The target is a BrnT family toxin from Sphingomonas: MEIEFDPAKRLLTLTDRRLDFLDAPRLFESRSLTVVDDRIDYGEERFVSYGFIDAIAIALVWTDREGVMRIISMRKMHIEEIQYVGLD

The starting binder is a nanobody: QVQLVESGGGLVQAGGSLRLSCAASGSTFSILDIGWYRQAPGKQRDFLAVITSEGSTNYADSVKGRFTISRDNAKNTAYLQMNSLKVEDTAVYYCAAWYEGNPILIYWGQGTQVTVSS

The two are predicted to dock like this:
């Protein structure tokens, strides 16, 4: 899986959340769900993937750049979200 | 649980301005994306603007240049500045919030009426 990202955003996410964009492909190694929502117009098409990395529930926001996954945001899911999607 | 309360609606003459507020509670505001929507009678709820948790914005073409979304994380509040109002802007305006980038669970306010008279 080929990925790209803003290096500054990667550093901030690693520093502030202790999550590394380089680990994003691992989210797809187990049960995961990917959705698109057209109720929000961010000015680009965005995908959200839900899954687990090291037993931590993760929400990954990304966009497709000609077959390359561009990582926009990576964070731990809130309990309300985990319950809503039924991943637990 | 996120709770949202809109305010600032009312009656305004065409060409006038209004500023809507969306006060949020029940979760950390700084990790929310905020959107503004409107619904006229008999129509679908329309997207107007979004501001991300990081401050990036986007607007529907119909309001671009006239409306400005902003946020004040210290006050847990988002704003919609509406200028050059037209009669067709008459609608109930809703704010919405979701965890950054992830609209699988959207929280909605109850709405505030904006009426633009000619």
């Amino acid at each position: 899986m080929e990925i790209e990202f803003d290096p500054a955003k990667r550093l901030l996410t690693l520093t502030d959340r202790r999550l590394d964009f380089l680990d994003a492909p691992r989210l797809f190694e187990s049960r995961s769900l990917t959705v698109v929502d057209d109720r929000i117009d961010y000015g680009e098409e965005r995908f959200v993937s839900y899954g687990f990395i090291d037993a931590i529930a993760i929400a990954l926001v990304w966009t497709d750049r000609e077959g390359v996954m561009r990582i926009i945001s990576m964070r731990k899911m809130h309990i309300e979200e985990i319950q809503y999607v039924g991943l637990d | 649980q996120v709770q949202l309360v809109e305010s600032g609606g009312g009656l305004v003459q065409a060409g006038g301005s209004l500023r809507l507020s969306c006060a949020a509670s029940g979760s950390t505001f700084s990790i929310l994306d905020i959107g503004w929507y409107r619904q006229a009678p008999g129509k679908q709820r329309d997207f107007l603007a979004v501001i991300t948790s990081e401050g990036s914005t986007n607007y529907a073409d119909s309001v671009k240049g006239r409306f400005t979304i902003s946020r004040d994380n210290a006050k847990n509040t988002a704003y919609l500045q509406m200028n050059s109002l037209k009669v067709e802007d008459t609608a109930v305006y809703y704010c919405a919030a979701w965890y950054e980038g992830n609209p699988i669970l959207i929280y909605w306010g109850q709405g505030t009426q904006v009426t633009v008279s000619s």

The site spans a strand surface around the toxin's Val48, Tyr50 and Arg75, a helix carrying Glu80, Glu81 and Tyr84, and a loop from Arg39 to Tyr42. The starting nanobody reaches the strands and helix mainly through CDR3, while residues from all three CDRs and the framework meet the loop. Numbering runs sequentially along each chain, with no antibody scheme.

Every structure and binding effect here is a prediction model's plausible guess, and none has been measured. Each mutant makes one change to the incumbent, the best design so far, and is compared with it.

## Tyr107 to Asp

The binder's Tyr107, in CDR3, only grazes the toxin's Glu80. With Asp there, the predicted effect is negative, and the model finds no convincing pose. Placing one carboxylate near another may be costly, as may losing a ring that could support CDR3.

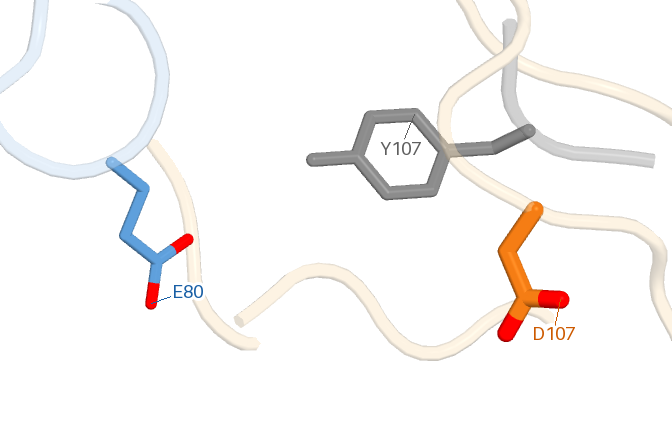
Tyr107 to Asp beside the target's Glu80, with the old side chain in gray, the new one in orange and target residues in blue. Throughout, dashed lines are the polar contacts of just the one model drawn; some don't hold up in repeat predictions, and the text doesn't count them.

## Asp33 to Tyr

Asp33, in CDR1, hydrogen-bonds to the target's Tyr42. The Tyr mutant is less likely to bind, by the model, and has no reliable pose. A bulky, neutral ring is probably a poor substitute for a short acid here.

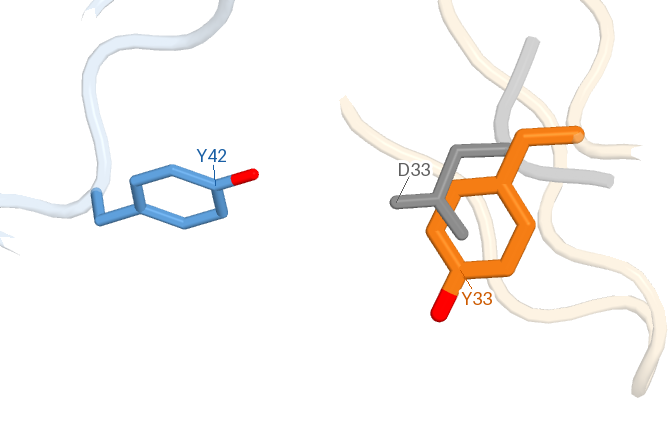
Asp33 to Tyr, with the target's Tyr42.

## Gly101 to Thr

Gly101 of CDR3 lies in faint contact with the toxin's Tyr42, Val48 and Val61. Thr has a negative predicted effect, leaving the complex uncertain. Its side chain branches right next to the backbone, which may not suit the loop's shape.

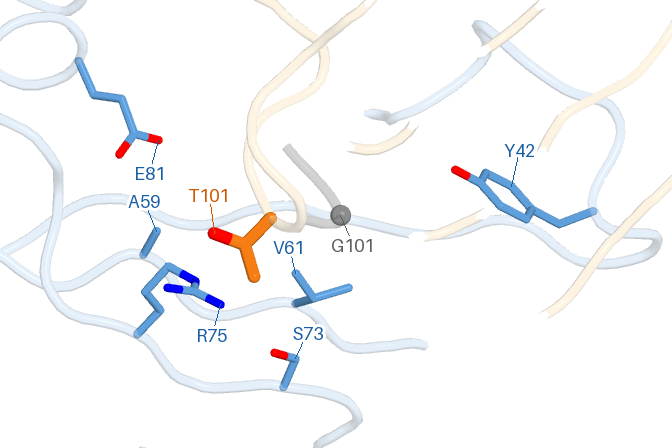
Gly101 to Thr among target residues including Tyr42, Val61 and Ser73.

## Trp98 to Tyr

In CDR3, Trp98 rests against the target's Ile40 and Tyr42 and hydrogen-bonds to the latter. The model makes the Tyr mutant less likely to bind and cannot place it confidently. Tyr is also aromatic, but it may cover too little of this loop, and its polar group points elsewhere.

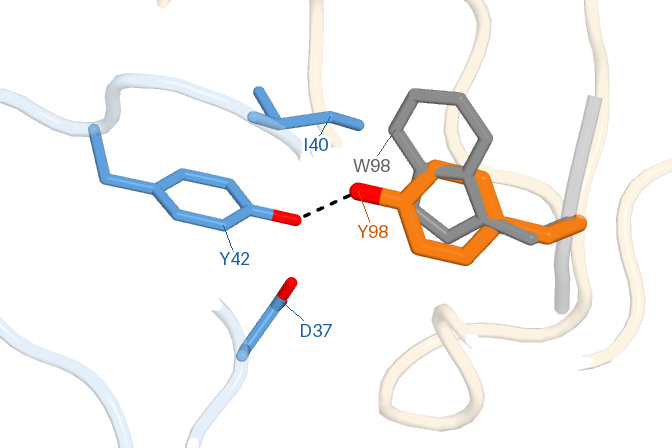
Trp98 to Tyr, with the target's Asp37, Ile40 and Tyr42.

## Glu100 to Gln

CDR3's Glu100 forms a salt bridge with the toxin's Arg17, hydrogen-bonds to Ser73 and lies against Arg75. The predicted effect of Gln is negative, and no dependable pose emerges. Gln keeps the shape while removing the charge, so the attraction to these arginines probably matters.

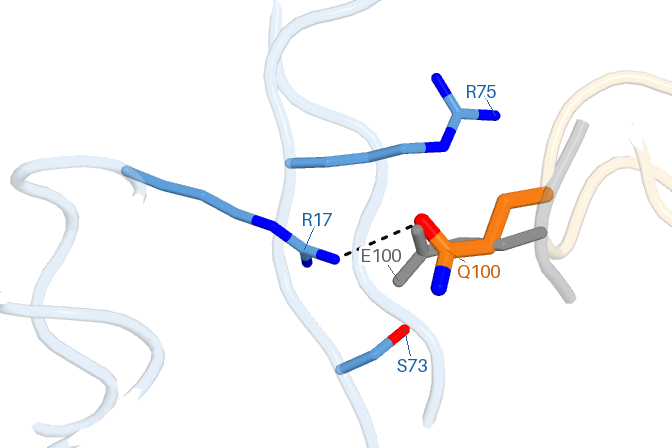
Glu100 to Gln, with the target's Arg17, Ser73 and Arg75.

## Asn102 to Ser

Asn102, in the middle of CDR3, sits against the target's Val48 and Tyr50 and hydrogen-bonds to Tyr50 and Glu81. With Ser, the design is more likely to bind, by the model, and becomes the incumbent.

Ser keeps both hydrogen bonds with a smaller side chain, which may let CDR3 settle more closely. The binder's Pro103 now reaches Val48, and both it and Trp98 press against Arg39. Some contacts with the target loop go, including the bonds from Asp33 to Tyr42 and from framework Tyr37 to the Arg39 backbone.

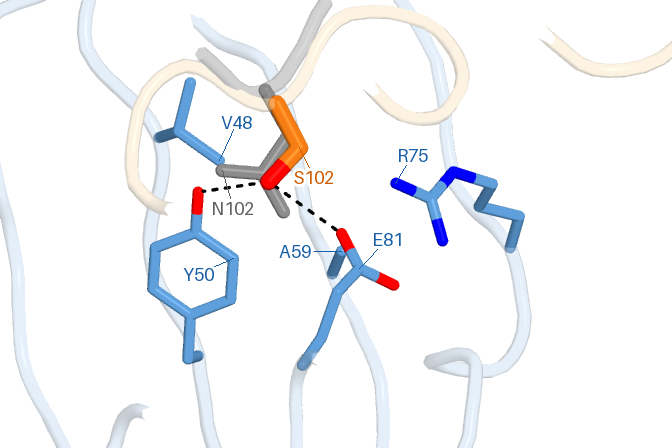
Asn102 to Ser, with target residues including Val48, Tyr50 and Glu81.

## Asn58 to Val

In the new incumbent, Asn58 of CDR2 leans on the toxin's Ile40. Val leaves predicted binding about the same and is not kept. It makes the same contact, suggesting that the amide is dispensable. Elsewhere, the binder's Glu54 gains a salt bridge to Lys9, while Ile104 loses touch with Val35.

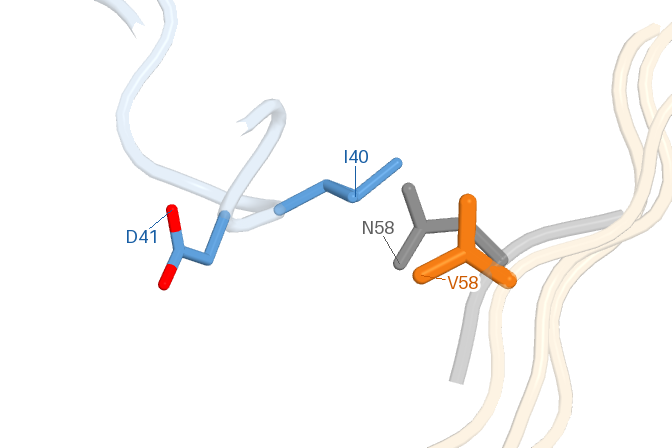
Asn58 to Val, with the target's Ile40 and Asp41.

## Thr57 to Trp

Thr57, also in CDR2, has no consistent contact with the target. For Trp the predicted effect is positive, and this change joins Ser102 in the incumbent.

The new ring merely brushes the toxin's Ile40, so direct packing hardly explains the gain. The benefit may be indirect: the binder's Asp33 now forms a salt bridge with Arg39, although Ile104 and Ile106 lose their respective contacts with Val85 and Arg39.

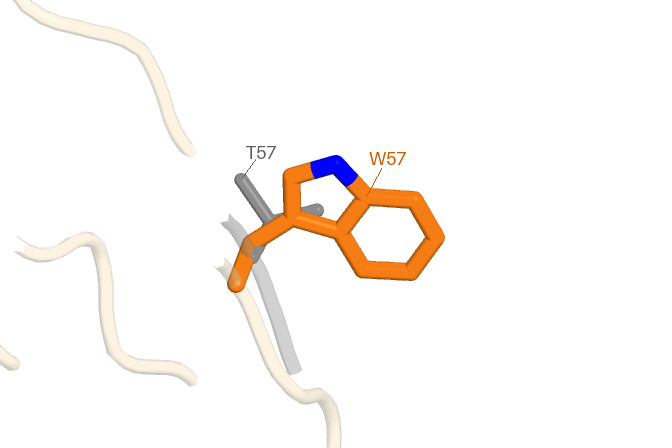
Thr57 to Trp, with the old binder laid onto the new pose and no target residue near enough to draw.

## Asn58 to Gln

Asn58 still rests on the target's Ile40. Lengthening it to Gln makes the design less likely to bind, by the model. Gln trades that contact for a hydrogen bond to the Asp41 backbone, and the salt bridge from the binder's Asp33 to Arg39 disappears. Since Val was tolerated earlier, the trouble may be the extra reach.

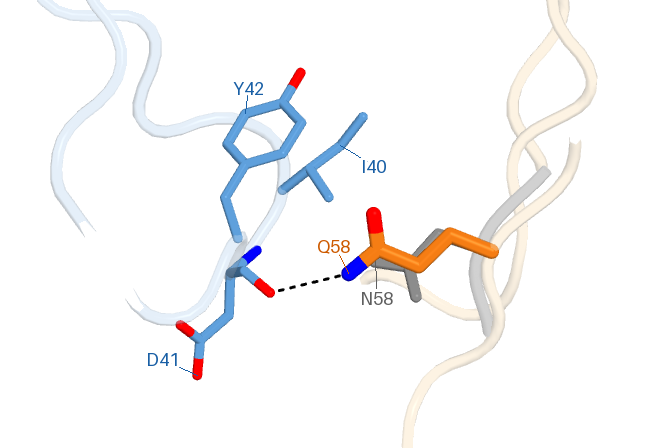
Asn58 to Gln near the target's Ile40, Asp41 and Tyr42, with the old binder laid onto the new pose.

## Tyr99 to Trp

Tyr99 in CDR3 lies against the toxin's His78 and Glu81 and hydrogen-bonds to Glu80. Trp is about neutral in the prediction, so Tyr stays. The larger ring keeps the packing and gives up the hydrogen bond, which suggests that aromatic coverage is the main job here.

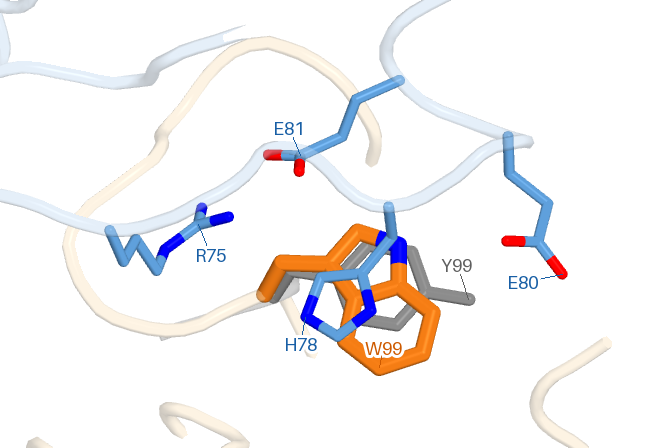
Tyr99 to Trp, with the target's Arg75, His78, Glu80 and Glu81.

## Ser102 to Met

The binder's Ser102 touches the target's Tyr50 and hydrogen-bonds to both Tyr50 and Glu81. Met has a strongly negative predicted effect. It lies against Tyr50, Glu81 and Val85 but makes neither bond. The pose shifts, and the binder's Asp33 and Trp98 lose hold of Arg39. A long, nonpolar side chain seems ill suited to this polar spot.

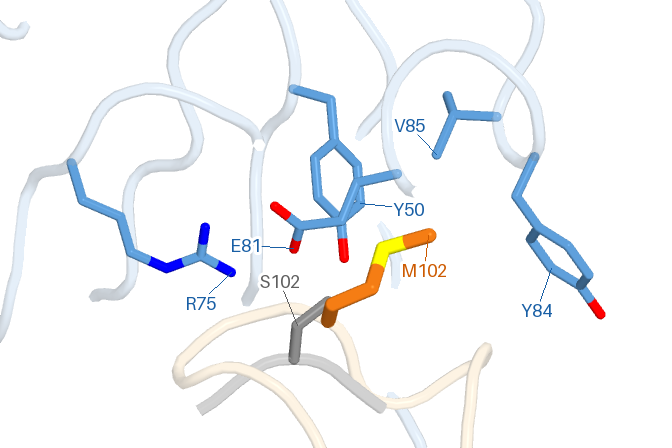
Ser102 to Met, with target residues including Tyr50, Glu81 and Val85.

## Ser102 to Trp

Here the same serine, bonded to the toxin's Tyr50 and Glu81, gives way to Trp. By the model, this mutant is far less likely to bind. The ring ends up against Val35, Asp37 and Val48 in a shifted pose, and both hydrogen bonds are gone. Taken with Asn and Met, this suggests that the position needs to be both small and polar.

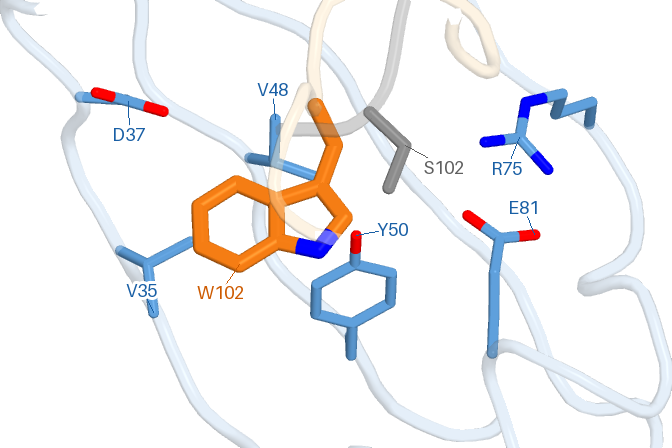
Ser102 to Trp, with target residues including Val35, Asp37, Val48 and Tyr50.

## Leu105 to Ile

Leu105 of CDR3 nestles against Glu80, Glu81 and Tyr84 on the target's helix. The predicted effect of Ile is strongly negative, with no trustworthy pose. The two residues are isomers, so shape is the likely cause: Ile branches closer to the backbone and may miss the helix or disturb CDR3.

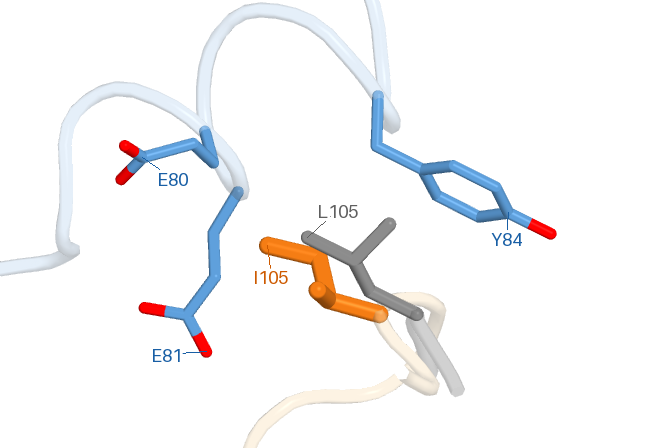
Leu105 to Ile by the target's Glu80, Glu81 and Tyr84, with the mutant laid onto the earlier design's pose.

## Val50 to Glu

In CDR2, Val50 makes a hydrophobic contact with the toxin's Ile40. Glu lowers the modelled likelihood of binding. It still touches Ile40, but the binder's Asp33 loses its salt bridge to Arg39. A charge is probably unwelcome against this greasy side chain.

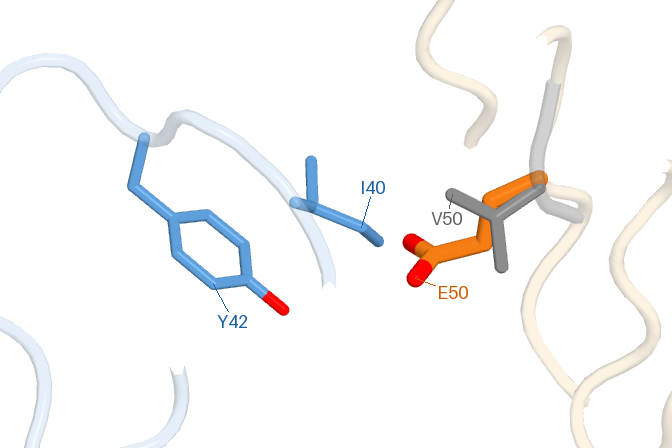
Val50 to Glu near the target's Ile40 and Tyr42, with the old binder laid onto the new pose.

## Glu100 to Gln, with Trp57 and Ser102

In this incumbent, Glu100 pairs with the target's Arg17 and makes a backbone hydrogen bond with Arg75. The Gln mutant is much less likely to bind, by the model. It keeps the backbone bond and lies against Arg75, but the salt bridge is lost. The same change has now cost two different designs, which again points to the charge.

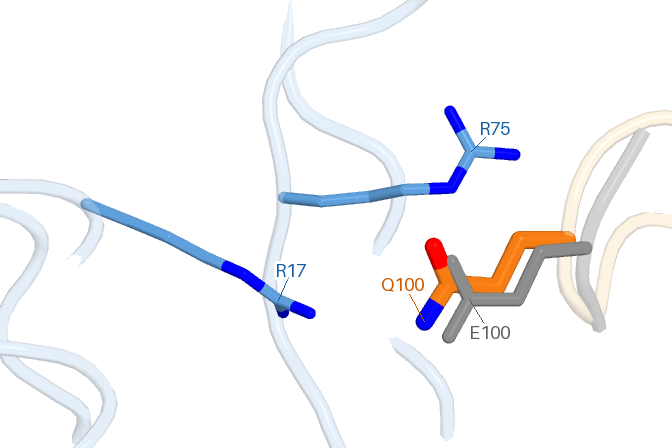
Glu100 to Gln, with the target's Arg17 and Arg75.

## Ile31 to Asn

Ile31, in CDR1, just skims the toxin's His78. Asn has a positive predicted effect and is carried forward with Trp57 and Ser102.

It makes only a glancing contact with Arg17, while the binder's Glu100 regains its hydrogen bond to Ser73. A polar residue may suit this charged edge better than an underused hydrophobic one, though the direct contacts explain little.

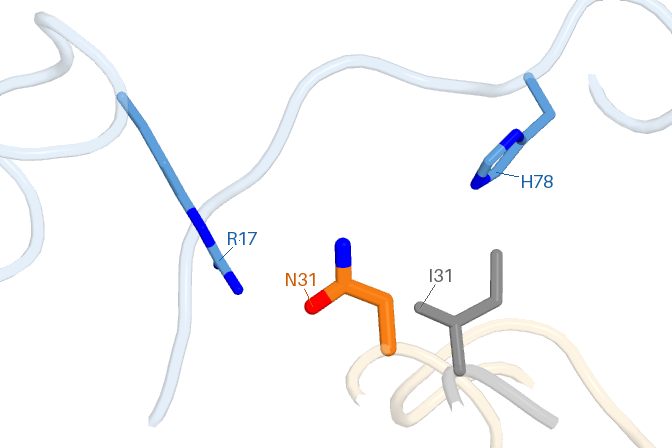
Ile31 to Asn, with the target's Arg17 and His78.

## Gly101 to Asp

Gly101 now sits loosely by the target's Asp37, Arg39, Val48 and Val61. With Asp, the model sees about the same likelihood of binding, and Gly stays.

Asp adds a faint contact with Ser73, which loses its bond to the binder's Glu100, while CDR2 gains contacts with Arg39 and Ile40. Glycine is evidently not required. The earlier cost of Thr may reflect its branching or the different design it was tried in.

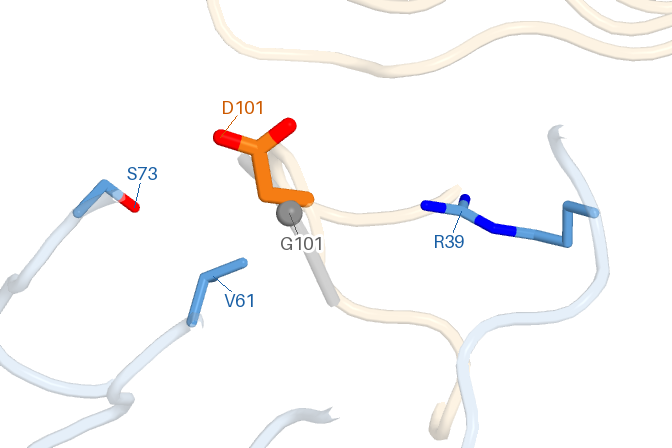
Gly101 to Asp, with the target's Arg39, Val61 and Ser73.

## Thr52 to Arg

Thr52 of CDR2 is at the fringe of the toxin's Ile40 and Tyr42. For Arg, the predicted effect is negative. Its positive charge lands near the target's Arg46, and the salt bridge between the binder's Asp33 and Arg39 breaks. Repulsion is the likely cause, and new packing on Ile40 from the binder's Phe47 and Trp98 does not make up for it.

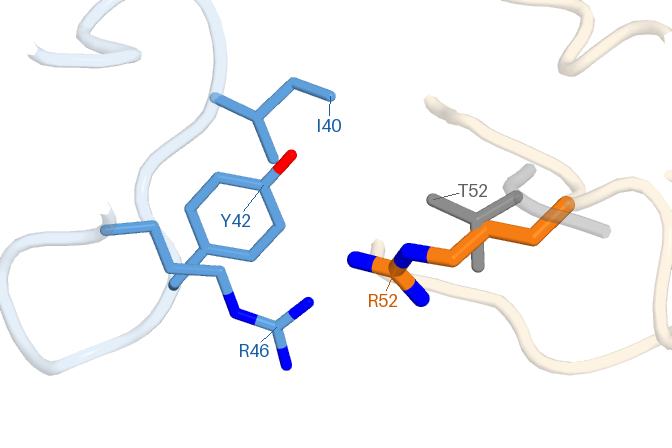
Thr52 to Arg, with the target's Ile40, Tyr42 and Arg46.

## Tyr107 to Asn

Tyr107 still makes only light contact with the target's Glu80. Asn leaves the design less likely to bind, by the model. It has no lasting target contact, and the binder's Gln1 and Leu105 both lose Glu80, although Tyr99 gains packing there. Since neutral Asn and charged Asp both do harm, the ring itself probably helps hold its neighbours in place.

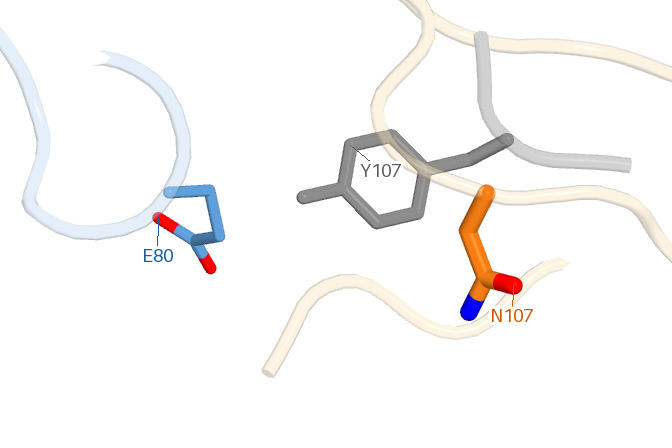
Tyr107 to Asn, with the target's Glu80.

## What this target wants

The best design carries Ile31 to Asn, Thr57 to Trp and Asn102 to Ser. By the model, it is far more likely to bind than the starting nanobody, and its interface is confidently predicted: QVQLVESGGGLVQAGGSLRLSCAASGSTFSNLDIGWYRQAPGKQRDFLAVITSEGSWNYADSVKGRFTISRDNAKNTAYLQMNSLKVEDTAVYYCAAWYEGSPILIYWGQGTQVTVSS

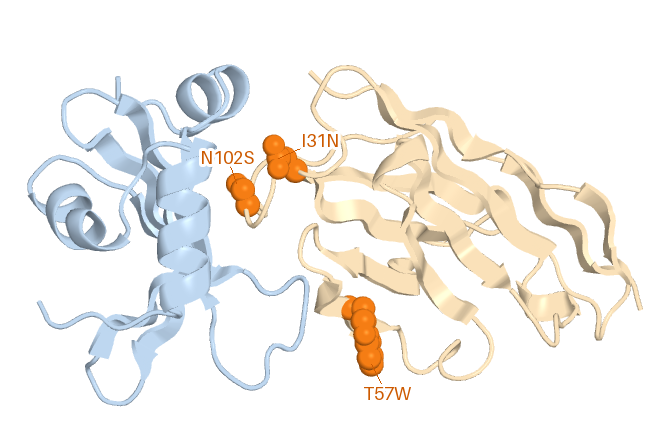
The final complex, with the target in pale blue, the binder in pale orange and the changed side chains as orange spheres.

The predictions favor an interface carried by CDR3. Binder position 100 needs a negative charge facing the toxin's Arg17, and 102 a small polar side chain that bonds to Tyr50 and Glu81. Leu suits 105, against the helix, and either Tyr or Trp serves at 99. Trp98 and Tyr107 are worth keeping. Pro103 and Ile104 supply further packing on the strands and helix, though neither was varied.

Around the target's loop, the model favors Asp at binder position 33, paired with Arg39, and compact, uncharged residues at 50 and 58 against Ile40. Trp57 and Asn31 improve predicted binding with little direct contact, so peripheral positions deserve attention too.

The changes to avoid, by these predictions, are bulk at 102, a neutralized 100, branching near the backbone at 105, an acid at 50, a longer side chain at 58, and a positive charge at 52 near the toxin's Arg46.